Researcher: The target is tRNA (guanine-N(7)-)-methyltransferase from Aeromonadales, with this sequence: MTEVIKDSNENPEKNNQSEHHRIKSFVVRAGRMTEGQIRAIEELGPKYMVDVEDLKPLDLKAIFGREAPLVVEIGFGMGVSFVQMAKDAPECNFLGIEVHPPGVGSALKLIEENQLTNVKVIKFDAFEVLSKCLAPESVEVLQIFFPDPWPKKRHIKRRLINDDFVKLVKPLFKHGGQFRMATDWENYAEQMLDVMTRAEGFSNTSPDGTYIPRPDWRPLTKFELRGQRLGHGVWDLVFKRD

The starting design is a 72-residue minibinder: MSEEEEKEKRKEKFELLEMKYQTKRILRKVEKAWKDADPDDLNDPDNPYPSKKYQRELEEALEDIIRQLKEL

Structure prediction before any mutation:
């Protein structure tokens, strides 16, 4: 959805009535993607991408070729940490949702480079996928790391994690499942903590009811390291679905 | 150059591209906040971010990342 909205700034005559029009839309955006990222989607997409255009429930067993605990990540960016986590937890199935085409292309290359069989990628609006494509009580872990902070007061309602979002995802969790979050924006960390503390059906896993230290399953990225050297904090939160 | 060295170089490139993406994404949000700012925003203690210092840090980080990518 956000990808389509941003394309609306382009010439209206590129509106799509057929596959040809959608292909032209991708070609126009190719001026913002590298040739390598375009080729990755074309060549690796059939192997690792899941088509959700029909917005029907996913057959996870068919998609992954097995039943295993499902980890869903929203907004995996370029995929470096997402792919590393999947590599580190081969017993789990990882489903990544990202709207940023260069990020999807990058992630596909990383998955192929590591020869992973437990990772699938969806290039689509996360709200639509969560609301229409995942069955109740199907998610063992939901991960949202470093979501857009929208640092201006009147843009706060654009933040992904809020009361409405939690209501949307609550029924998707298995009992005992985890909602894992991280941010380097203190004000957003405070919002995440407030929202989740008030959320019925979730319990904080932190001993003192606040944040936890960076857990060993979340890789320390070079971006995060640079922030640490400059004295910036990172706040991790893990809540359990009761 | 050995296969292991090539693989490590590709890993380093992916990590730098991730840093570039995250840095640019945040910088754009900070720049937008300042573009839309009015005098009341600058003195509002509840304004979550932007900091001019933080913006300079992001700009410097981005320049450094771009320089490192050119060396690969």
């Amino acid at each position: 959805m956000t990808e389509v909205i941003k394309d609306s700034n382009e010439n209206p005559e590129k509106n799509n009535q057929s596959e040809h029009h959608r292909i032209k839309s991708f070609v126009v955006r190719a001026g913002r993607m590298t040739e390598g990222q375009i080729r990755a989607i074309e060549e690796l997409g059939p192997k690792y991408m899941v088509d959700v255009e029909d917005l029907k429930p996913l057959d996870l067993k068919a998609i992954f070729g097995r039943e295993a605990p499902l980890v869903v990540e929203i907004g995996f960016g370029m995929g470096v940490s997402f792919v590393q986590m999947a590599k580190d937890a081969p017993e789990c199935n990882f489903l990544g949702i990202e709207v940023h085409p260069p990020g999807v292309g990058s992630a596909l290359k990383l998955i192929e480079e590591n020869q992973l069989t437990n990772v699938k990628v969806i290039k689509f609006d996360a709200f639509e996928v969560l609301s229409k494509c995942l069955a109740p009580e199907s998610v063992e872990v939901l991960q949202i790391f470093f979501p857009d902070p929208w640092p201006k007061k009147r843009h706060i309602k654009r933040r992904l994690i809020n009361d409405d979002f939690v209501k949307l995802v609550k029924p998707l969790f298995k009992h005992g499942g985890q909602f894992r979050m991280a941010t380097d924006w203190e004000n957003y960390a405070e919002q995440m903590l407030d929202v989740m503390t008030r959320a019925e059906g979730f319990s904080n896993t932190s001993p003192d009811g606040t944040y936890i230290p960076r857990p060993d399953w979340r890789p320390l990225t070079k971006f995060e390291l640079r922030g640490q050297r400059l004295g910036h904090g990172v706040w991790d939160l893990v809540f359990k679905r009761d | 150059m050995s296969e292991e060295e090539e693989k490590e170089k590709r890993k380093e490139k992916f990590e730098l591209l991730e840093m570039k993406y995250q840095t640019k994404r945040i910088l754009r949000k900070v720049e937008k906040a300042w573009k839309d700012a009015d005098p009341d925003d600058l003195n509002d203690p509840d304004n979550p971010y932007p900091s001019k210092k933080y913006q300079r840090e992001l700009e410097e980080a981005l320049e450094d990342i771009i320089r490192q990518l050119k060396e690969l």

Where does it sit?

Modeller: Its first helix runs from target K109, L110 and E113, past M78 and the helix bearing K222, F223 and R226, to the target loop spanning F146 to K152. The binder's connecting loop lies against target K152 and K153, and its second helix meets target W185, R226, L230 and H232. Structures and effects here are computed rather than measured, with each effect drawn from comparing predicted interfaces.

Researcher: Does T23V bind more tightly or more loosely than the starting design?

Modeller: More loosely, by prediction. Binder T23, in the first helix, only grazes target F223. Valine is similar in size but has a methyl in place of the hydroxyl. This design cannot be placed reliably on the target, so the contacts leave the loss unexplained.

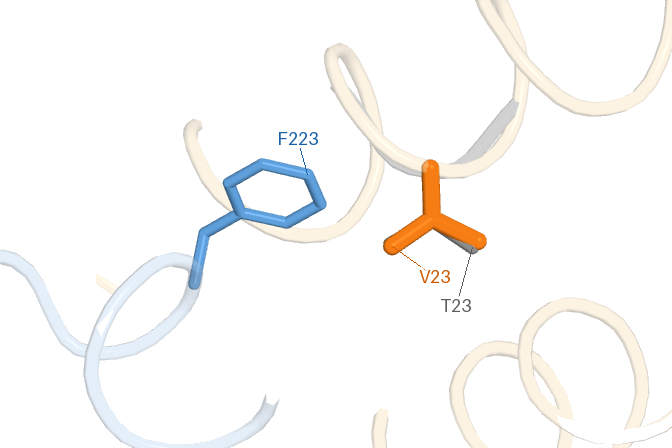
T23V beside target F223, with the old side chain gray, the new one orange and target residues blue. Here and below, any dashes link polar atoms that lie close in one sampled model; a bond that most other predictions lack is treated as absent in the text.

Researcher: Should E18S be considered a gain-of-binding replacement?

Modeller: No, it is predicted to lose a great deal of binding. Binder E18, in the first helix, rests against target M78 and hydrogen bonds to its backbone. Serine is probably too short to do the same, though its position is uncertain.

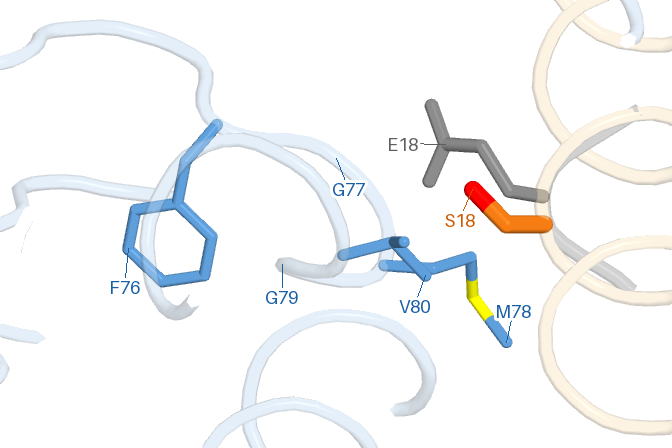
E18S beside the target stretch from F76 to V80.

Researcher: Could D36Q weaken the interaction?

Modeller: Yes, it is expected to weaken it. Binder D36, at the end of the first helix, lies against target K152 and makes backbone hydrogen bonds with K152 and R154. Glutamine removes a negative charge beside these basic residues, but with no dependable pose the cause stays open.

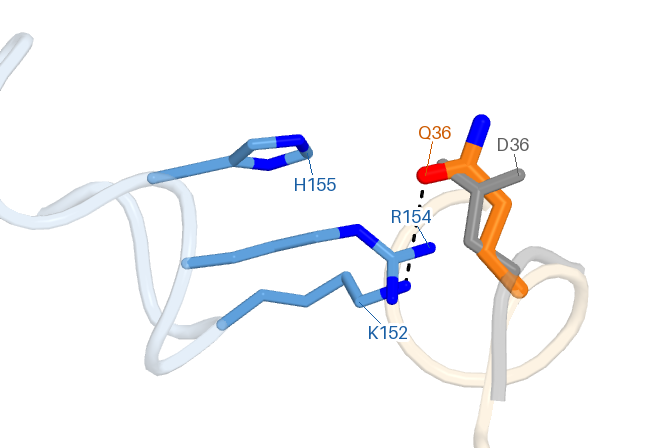
D36Q with target K152, R154 and H155.

Researcher: Would K7L be a step backward?

Modeller: Yes, modelled binding worsens sharply. Binder K7, early in the first helix, only brushes target E113. Leucine removes a positive charge near that acid, and the binder no longer settles into a clear position. So slight a contact hardly explains so large a loss.

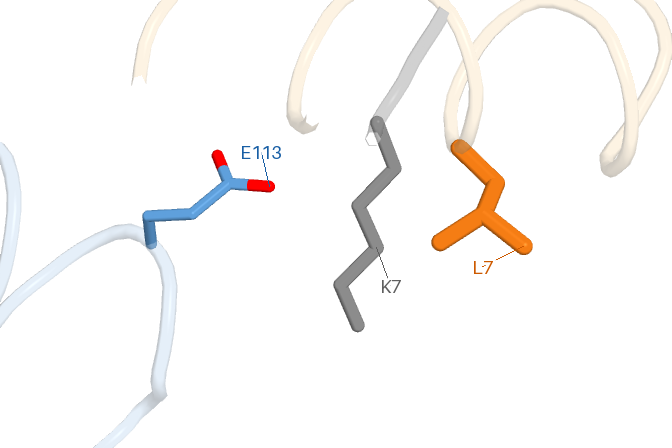
K7L laid onto the earlier design's pose, near target E113.

Researcher: Is E18V harmful or helpful?

Modeller: Harmful, according to the prediction. Valine's side chain cannot make the hydrogen bond that binder E18 forms with the backbone of target M78, and its branched shape suits a helix less well. Either could contribute, but the new contacts are too uncertain to read.

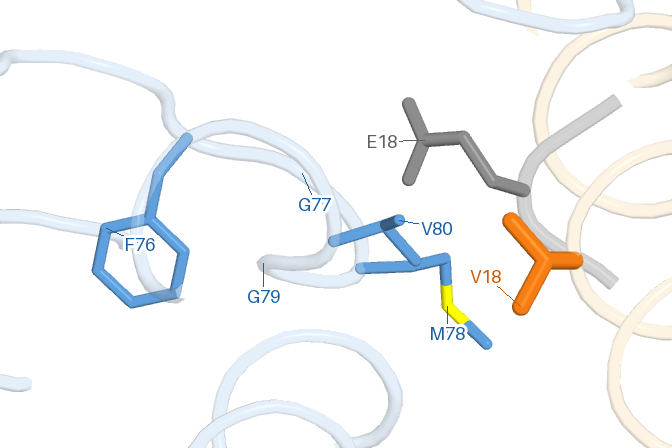
E18V with target F76, G77, M78, G79 and V80.

Researcher: Compared with the running best, does L17D improve binding?

Modeller: No, predicted binding declines steeply. Binder L17, in the first helix, makes glancing contact with target M78. The new design has no trustworthy placement, so I can only infer that a short, charged side chain is a poor neighbour for that nonpolar methionine.

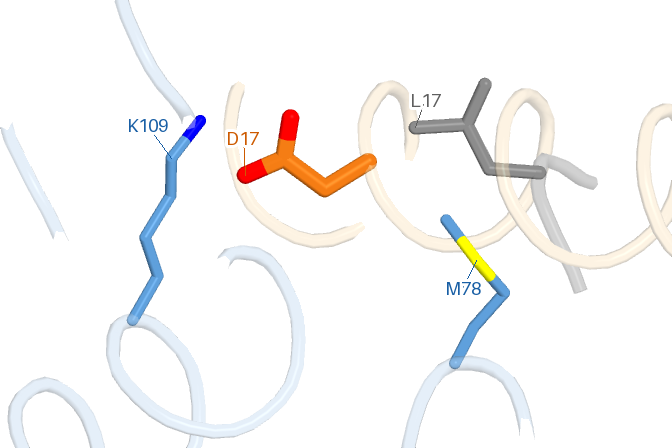
L17D laid onto the earlier design's pose, with target M78 and K109.

Researcher: Does the E18I design bind more tightly or more loosely?

Modeller: Far more loosely, as computed. Isoleucine might seem suited to target M78, but it lacks the polar tip with which binder E18 reaches that residue's backbone. No reliable arrangement emerges, and hydrophobic bulk appears to be no substitute for glutamate.

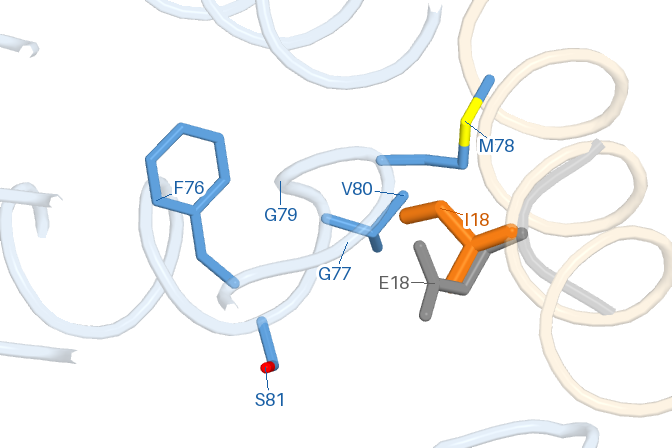
E18I laid onto the earlier design's pose, beside target F76 through S81.

Researcher: Does F14Q count as a gain in binding?

Modeller: No, it is a predicted loss. Binder F14, in the first helix, lays its ring against target K109 and L110. Glutamine is smaller and polar, and presumably covers the leucine and the lysine's carbon chain less well, although this design's pose is unresolved.

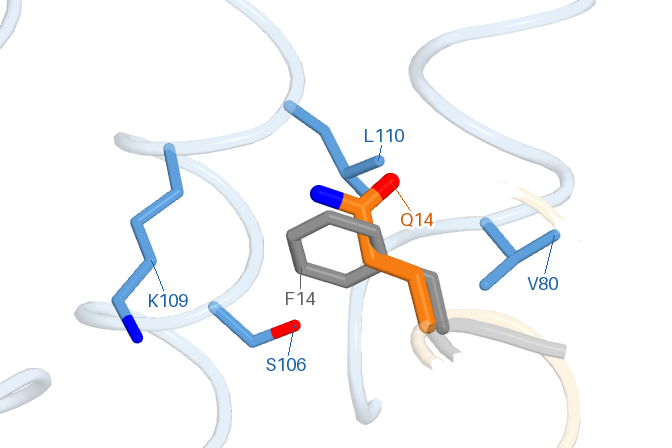
F14Q laid onto the earlier design's pose, with target V80, S106, K109 and L110.

Researcher: Could I26R weaken the interaction?

Modeller: Unlikely; it is predicted to strengthen it greatly over the starting design, still the running best to this point. Binder I26, in the first helix, contacts target P149. Arginine instead forms a salt bridge with target D184 and lies against F223. Its length probably lets it deliver a charge to the acid while also meeting the aromatic ring. I26R is carried forward.

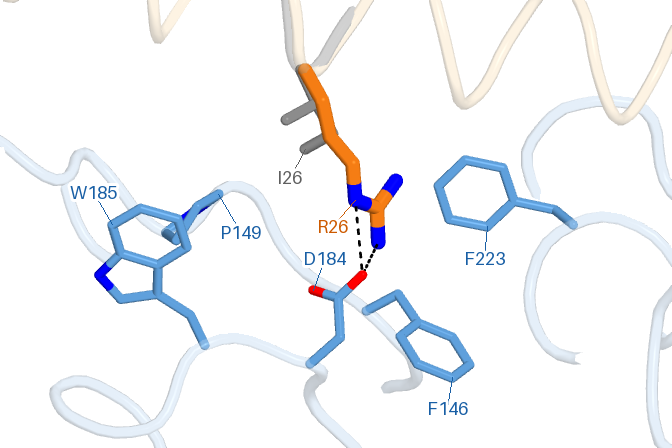
I26R among target F146, P149, D184, W185 and F223.

Researcher: Would adding K29A be a step backward?

Modeller: No, a predicted step forward. Binder K29, a helical turn further along, touches target D148 and W150 and forms a salt bridge with D148. Alanine gives these up and sits against target P149, while binder N47 gains a backbone hydrogen bond to target K152. A small side chain may let this target loop fit better, and binder R25 already pairs with D148. K29A joins the running best.

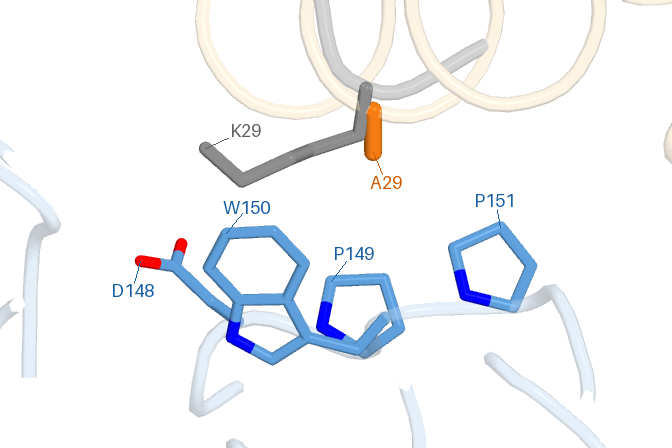
K29A beside target D148, P149, W150 and P151.

Researcher: Is M19E harmful or helpful?

Modeller: Helpful, the prediction suggests. Binder M19, in the first helix, leans on target K222 and F223. Glutamate keeps those contacts and adds a salt bridge to target R226, plausibly suiting this basic helix better. Target K222 also switches its salt bridge from binder E15 to E12 and gains contact with binder L16, while binder T23 closes onto target F223. M19E is kept, making the running best I26R+K29A+M19E.

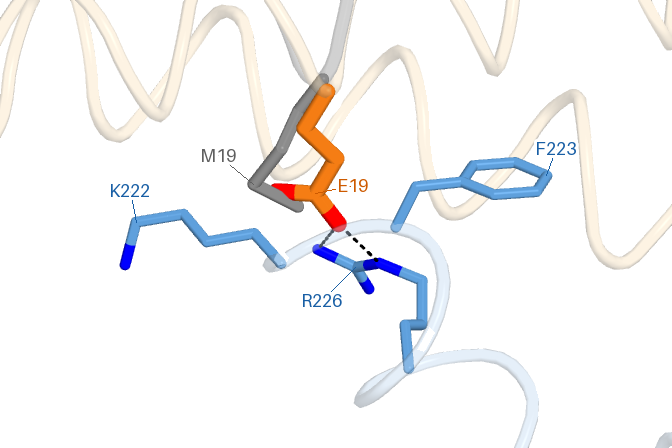
M19E with target K222, F223 and R226.

Researcher: Against that running best, does K32L improve binding?

Modeller: No, computed binding is on a par. Binder K32, late in the first helix, contacts target W150 and H155 but sits near the like charge of R158. Leucine removes that charge and keeps only W150. The pose shifts and binder N47 loses its hydrogen bond to target K152, so the losses may cancel any relief. K32 stays.

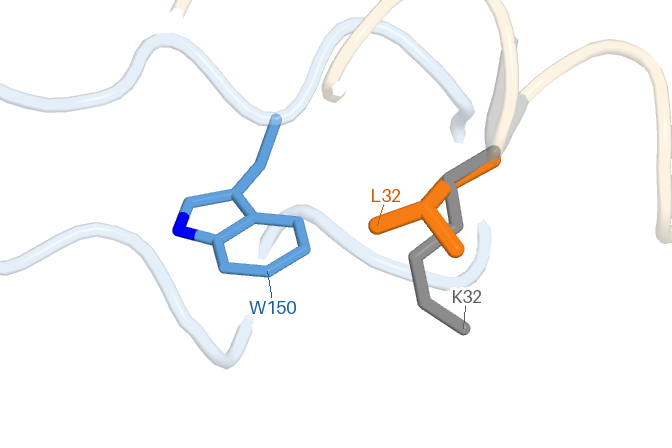
K32L beside target W150, with the old binder laid onto the new pose.

Researcher: Does K32Y bind more tightly or more loosely?

Modeller: Neither; it is predicted to bind about as well. Tyrosine keeps the lysine's contacts with target W150 and H155 and also reaches target F26. In a shifted pose, binder R25 meets target V28, and a backbone hydrogen bond to target K152 is gained at binder D36 but lost at N47. The added contacts bring no evident advantage, and the replacement is not kept.

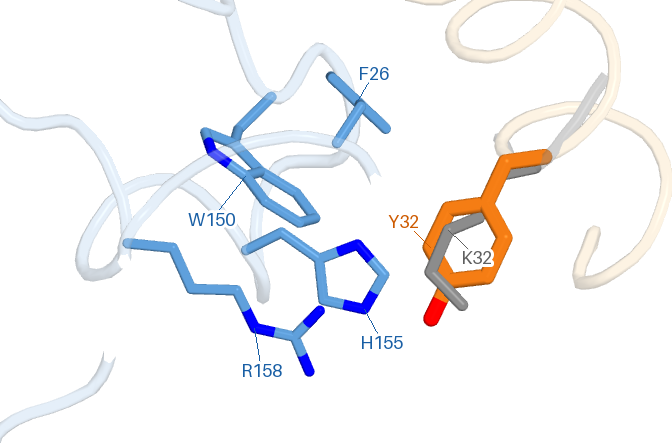
K32Y with target F26, W150, H155 and R158.

Researcher: Should D36E be considered a gain-of-binding replacement?

Modeller: No, its modelled effect is neutral. In the running best, binder D36 touches target H155 and has a backbone hydrogen bond to R154. Glutamate makes backbone hydrogen bonds to target K152 and R154, plus a salt bridge to R154. As the binder shifts, its E18 hydrogen bonds to the target M78 backbone and its Y49 to target K152. However, binder A29 leaves target P149 and binder N47 loses its bond to K152, so the exchanges seem to balance.

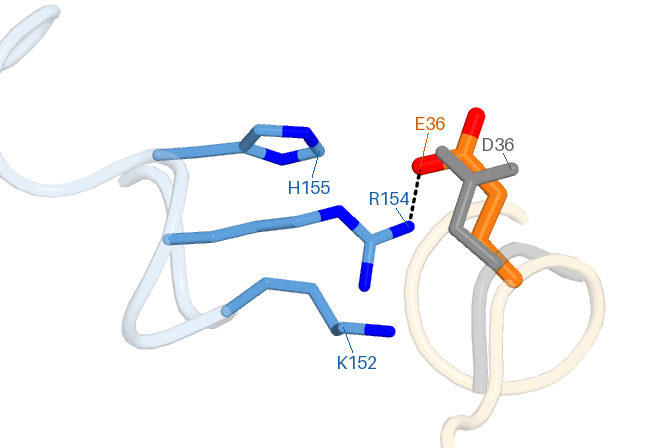
D36E beside target K152, R154 and H155.

Researcher: Could L17V weaken the interaction?

Modeller: Unlikely; it is expected to stay similar. Valine rests against target M78, which leucine only skims. The pose moves, bringing binder D36 onto target K152 but undoing the links from binder A29 to target P149, D41 to target R154, and N47's hydrogen bond to target K152. Taken with L17D, this suggests that being nonpolar matters more here than exact size.

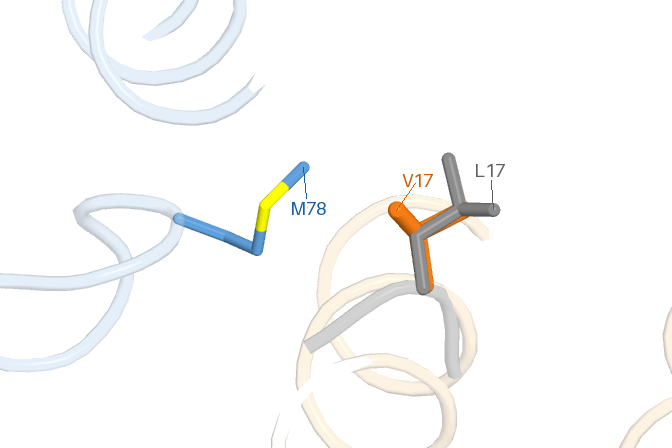
L17V next to target M78.

Researcher: Would D36I be a step backward?

Modeller: No, the prediction is more like standing still. Isoleucine lies against target R154 and H155 without the aspartate's backbone hydrogen bond, and binder K32 loses touch with target W150. An acid thus seems dispensable here. D36Q belongs to a different background, the starting design, and charge alone does not explain both results.

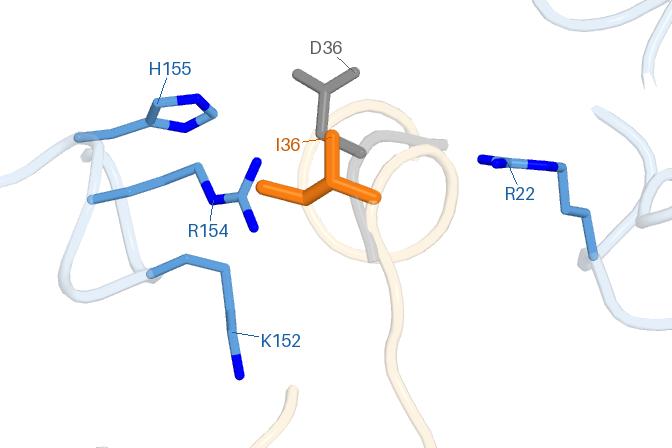
D36I with target R22, K152, R154 and H155, the old binder laid onto the new pose.

Researcher: Is A37G harmful or helpful?

Modeller: Neither, as modelled. Binder A37, in the connecting loop, just brushes target R154, and glycine is similarly peripheral to target K152. Binder T23 and A29 lose contact with target F223 and P149 respectively, and binder D41 loses its salt bridge to target R154. The contacts do not explain why this costs so little. The running best is unchanged.

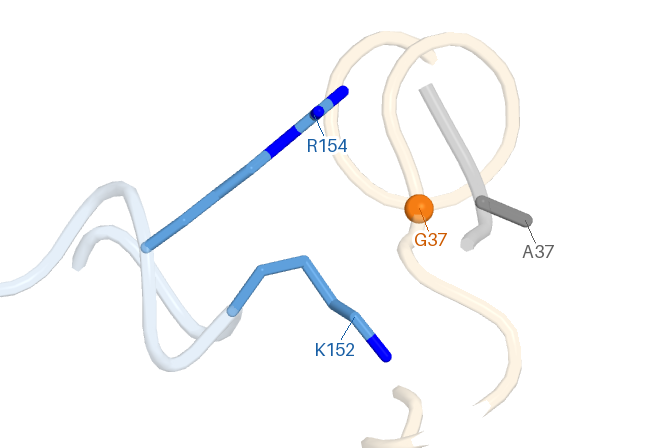
A37G near target K152 and R154.

Researcher: Compared with the running best, does E18L improve binding?

Modeller: No, predicted binding falls a long way. Leucine touches target M78 and V80 just as glutamate does, but the pose shifts. Binder R10 and E12 lose their salt bridges to target E113 and K222, and binder F14 trades target K109 for V80. New contacts from binder P48 to target P151 and K152 do not compensate. Since E18 lacks its hydrogen bond to M78 in the running best, that bond cannot be the whole story. Glutamate may help hold this end of the helix in position.

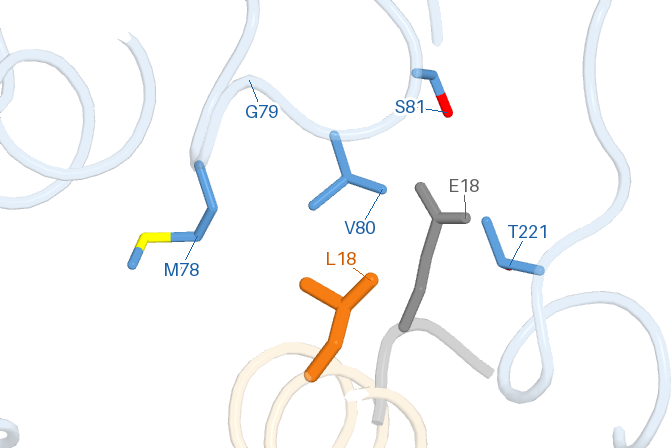
E18L among target M78, G79, V80, S81 and T221.

Researcher: Which design is best overall?

Modeller: I26R+K29A+M19E, which is predicted to bind far better than the start. Its sequence is: MSEEEEKEKRKEKFELLEEKYQTKRRLRAVEKAWKDADPDDLNDPDNPYPSKKYQRELEEALEDIIRQLKEL

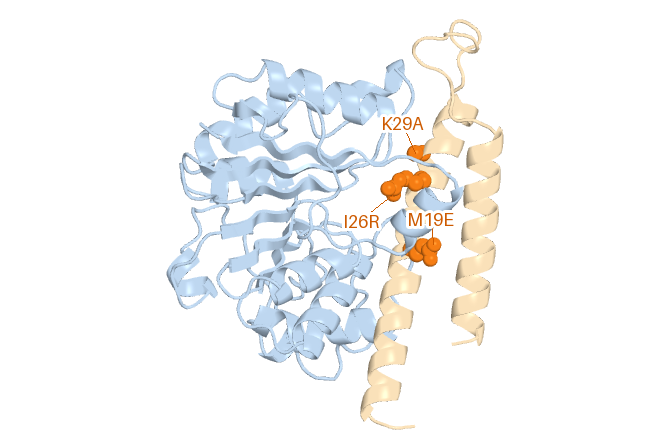
The whole final complex, with the target pale blue, the binder pale orange and side chains that differ from the start as orange spheres.

Researcher: What does this target want from a binder?

Modeller: The predictions favor a long helix whose charges match the target patch by patch. The largest gain comes from arginine at binder position 26, reaching target D184 alongside F223. They also favor glutamate at 19 facing target R226, a small alanine at 29 against target P149, phenylalanine at 14 over target K109 and L110, and a nonpolar residue at 17 with glutamate at 18 beside target M78.

Other modelled contacts, not probed by replacement, complete the interface. Binder R10, E12, R25 and D64 pair with target E113, K222, D148 and R226 respectively, and binder D41 with target K152 and R154. Binder Y21 covers target G77, M78 and H100, and binder Y54 meets target W185 and H232.

The predictions disfavor serine, valine, isoleucine or leucine at binder position 18, aspartate at 17 and glutamine at 14. In the starting design they also disfavor D36Q, K7L and T23V, and the latter two warn that a faint contact does not make a residue free to change. In the best design, binder positions 32, 36 and 37 tolerate the replacements tried, but a new contact there tends to come with a loss elsewhere and no predicted gain.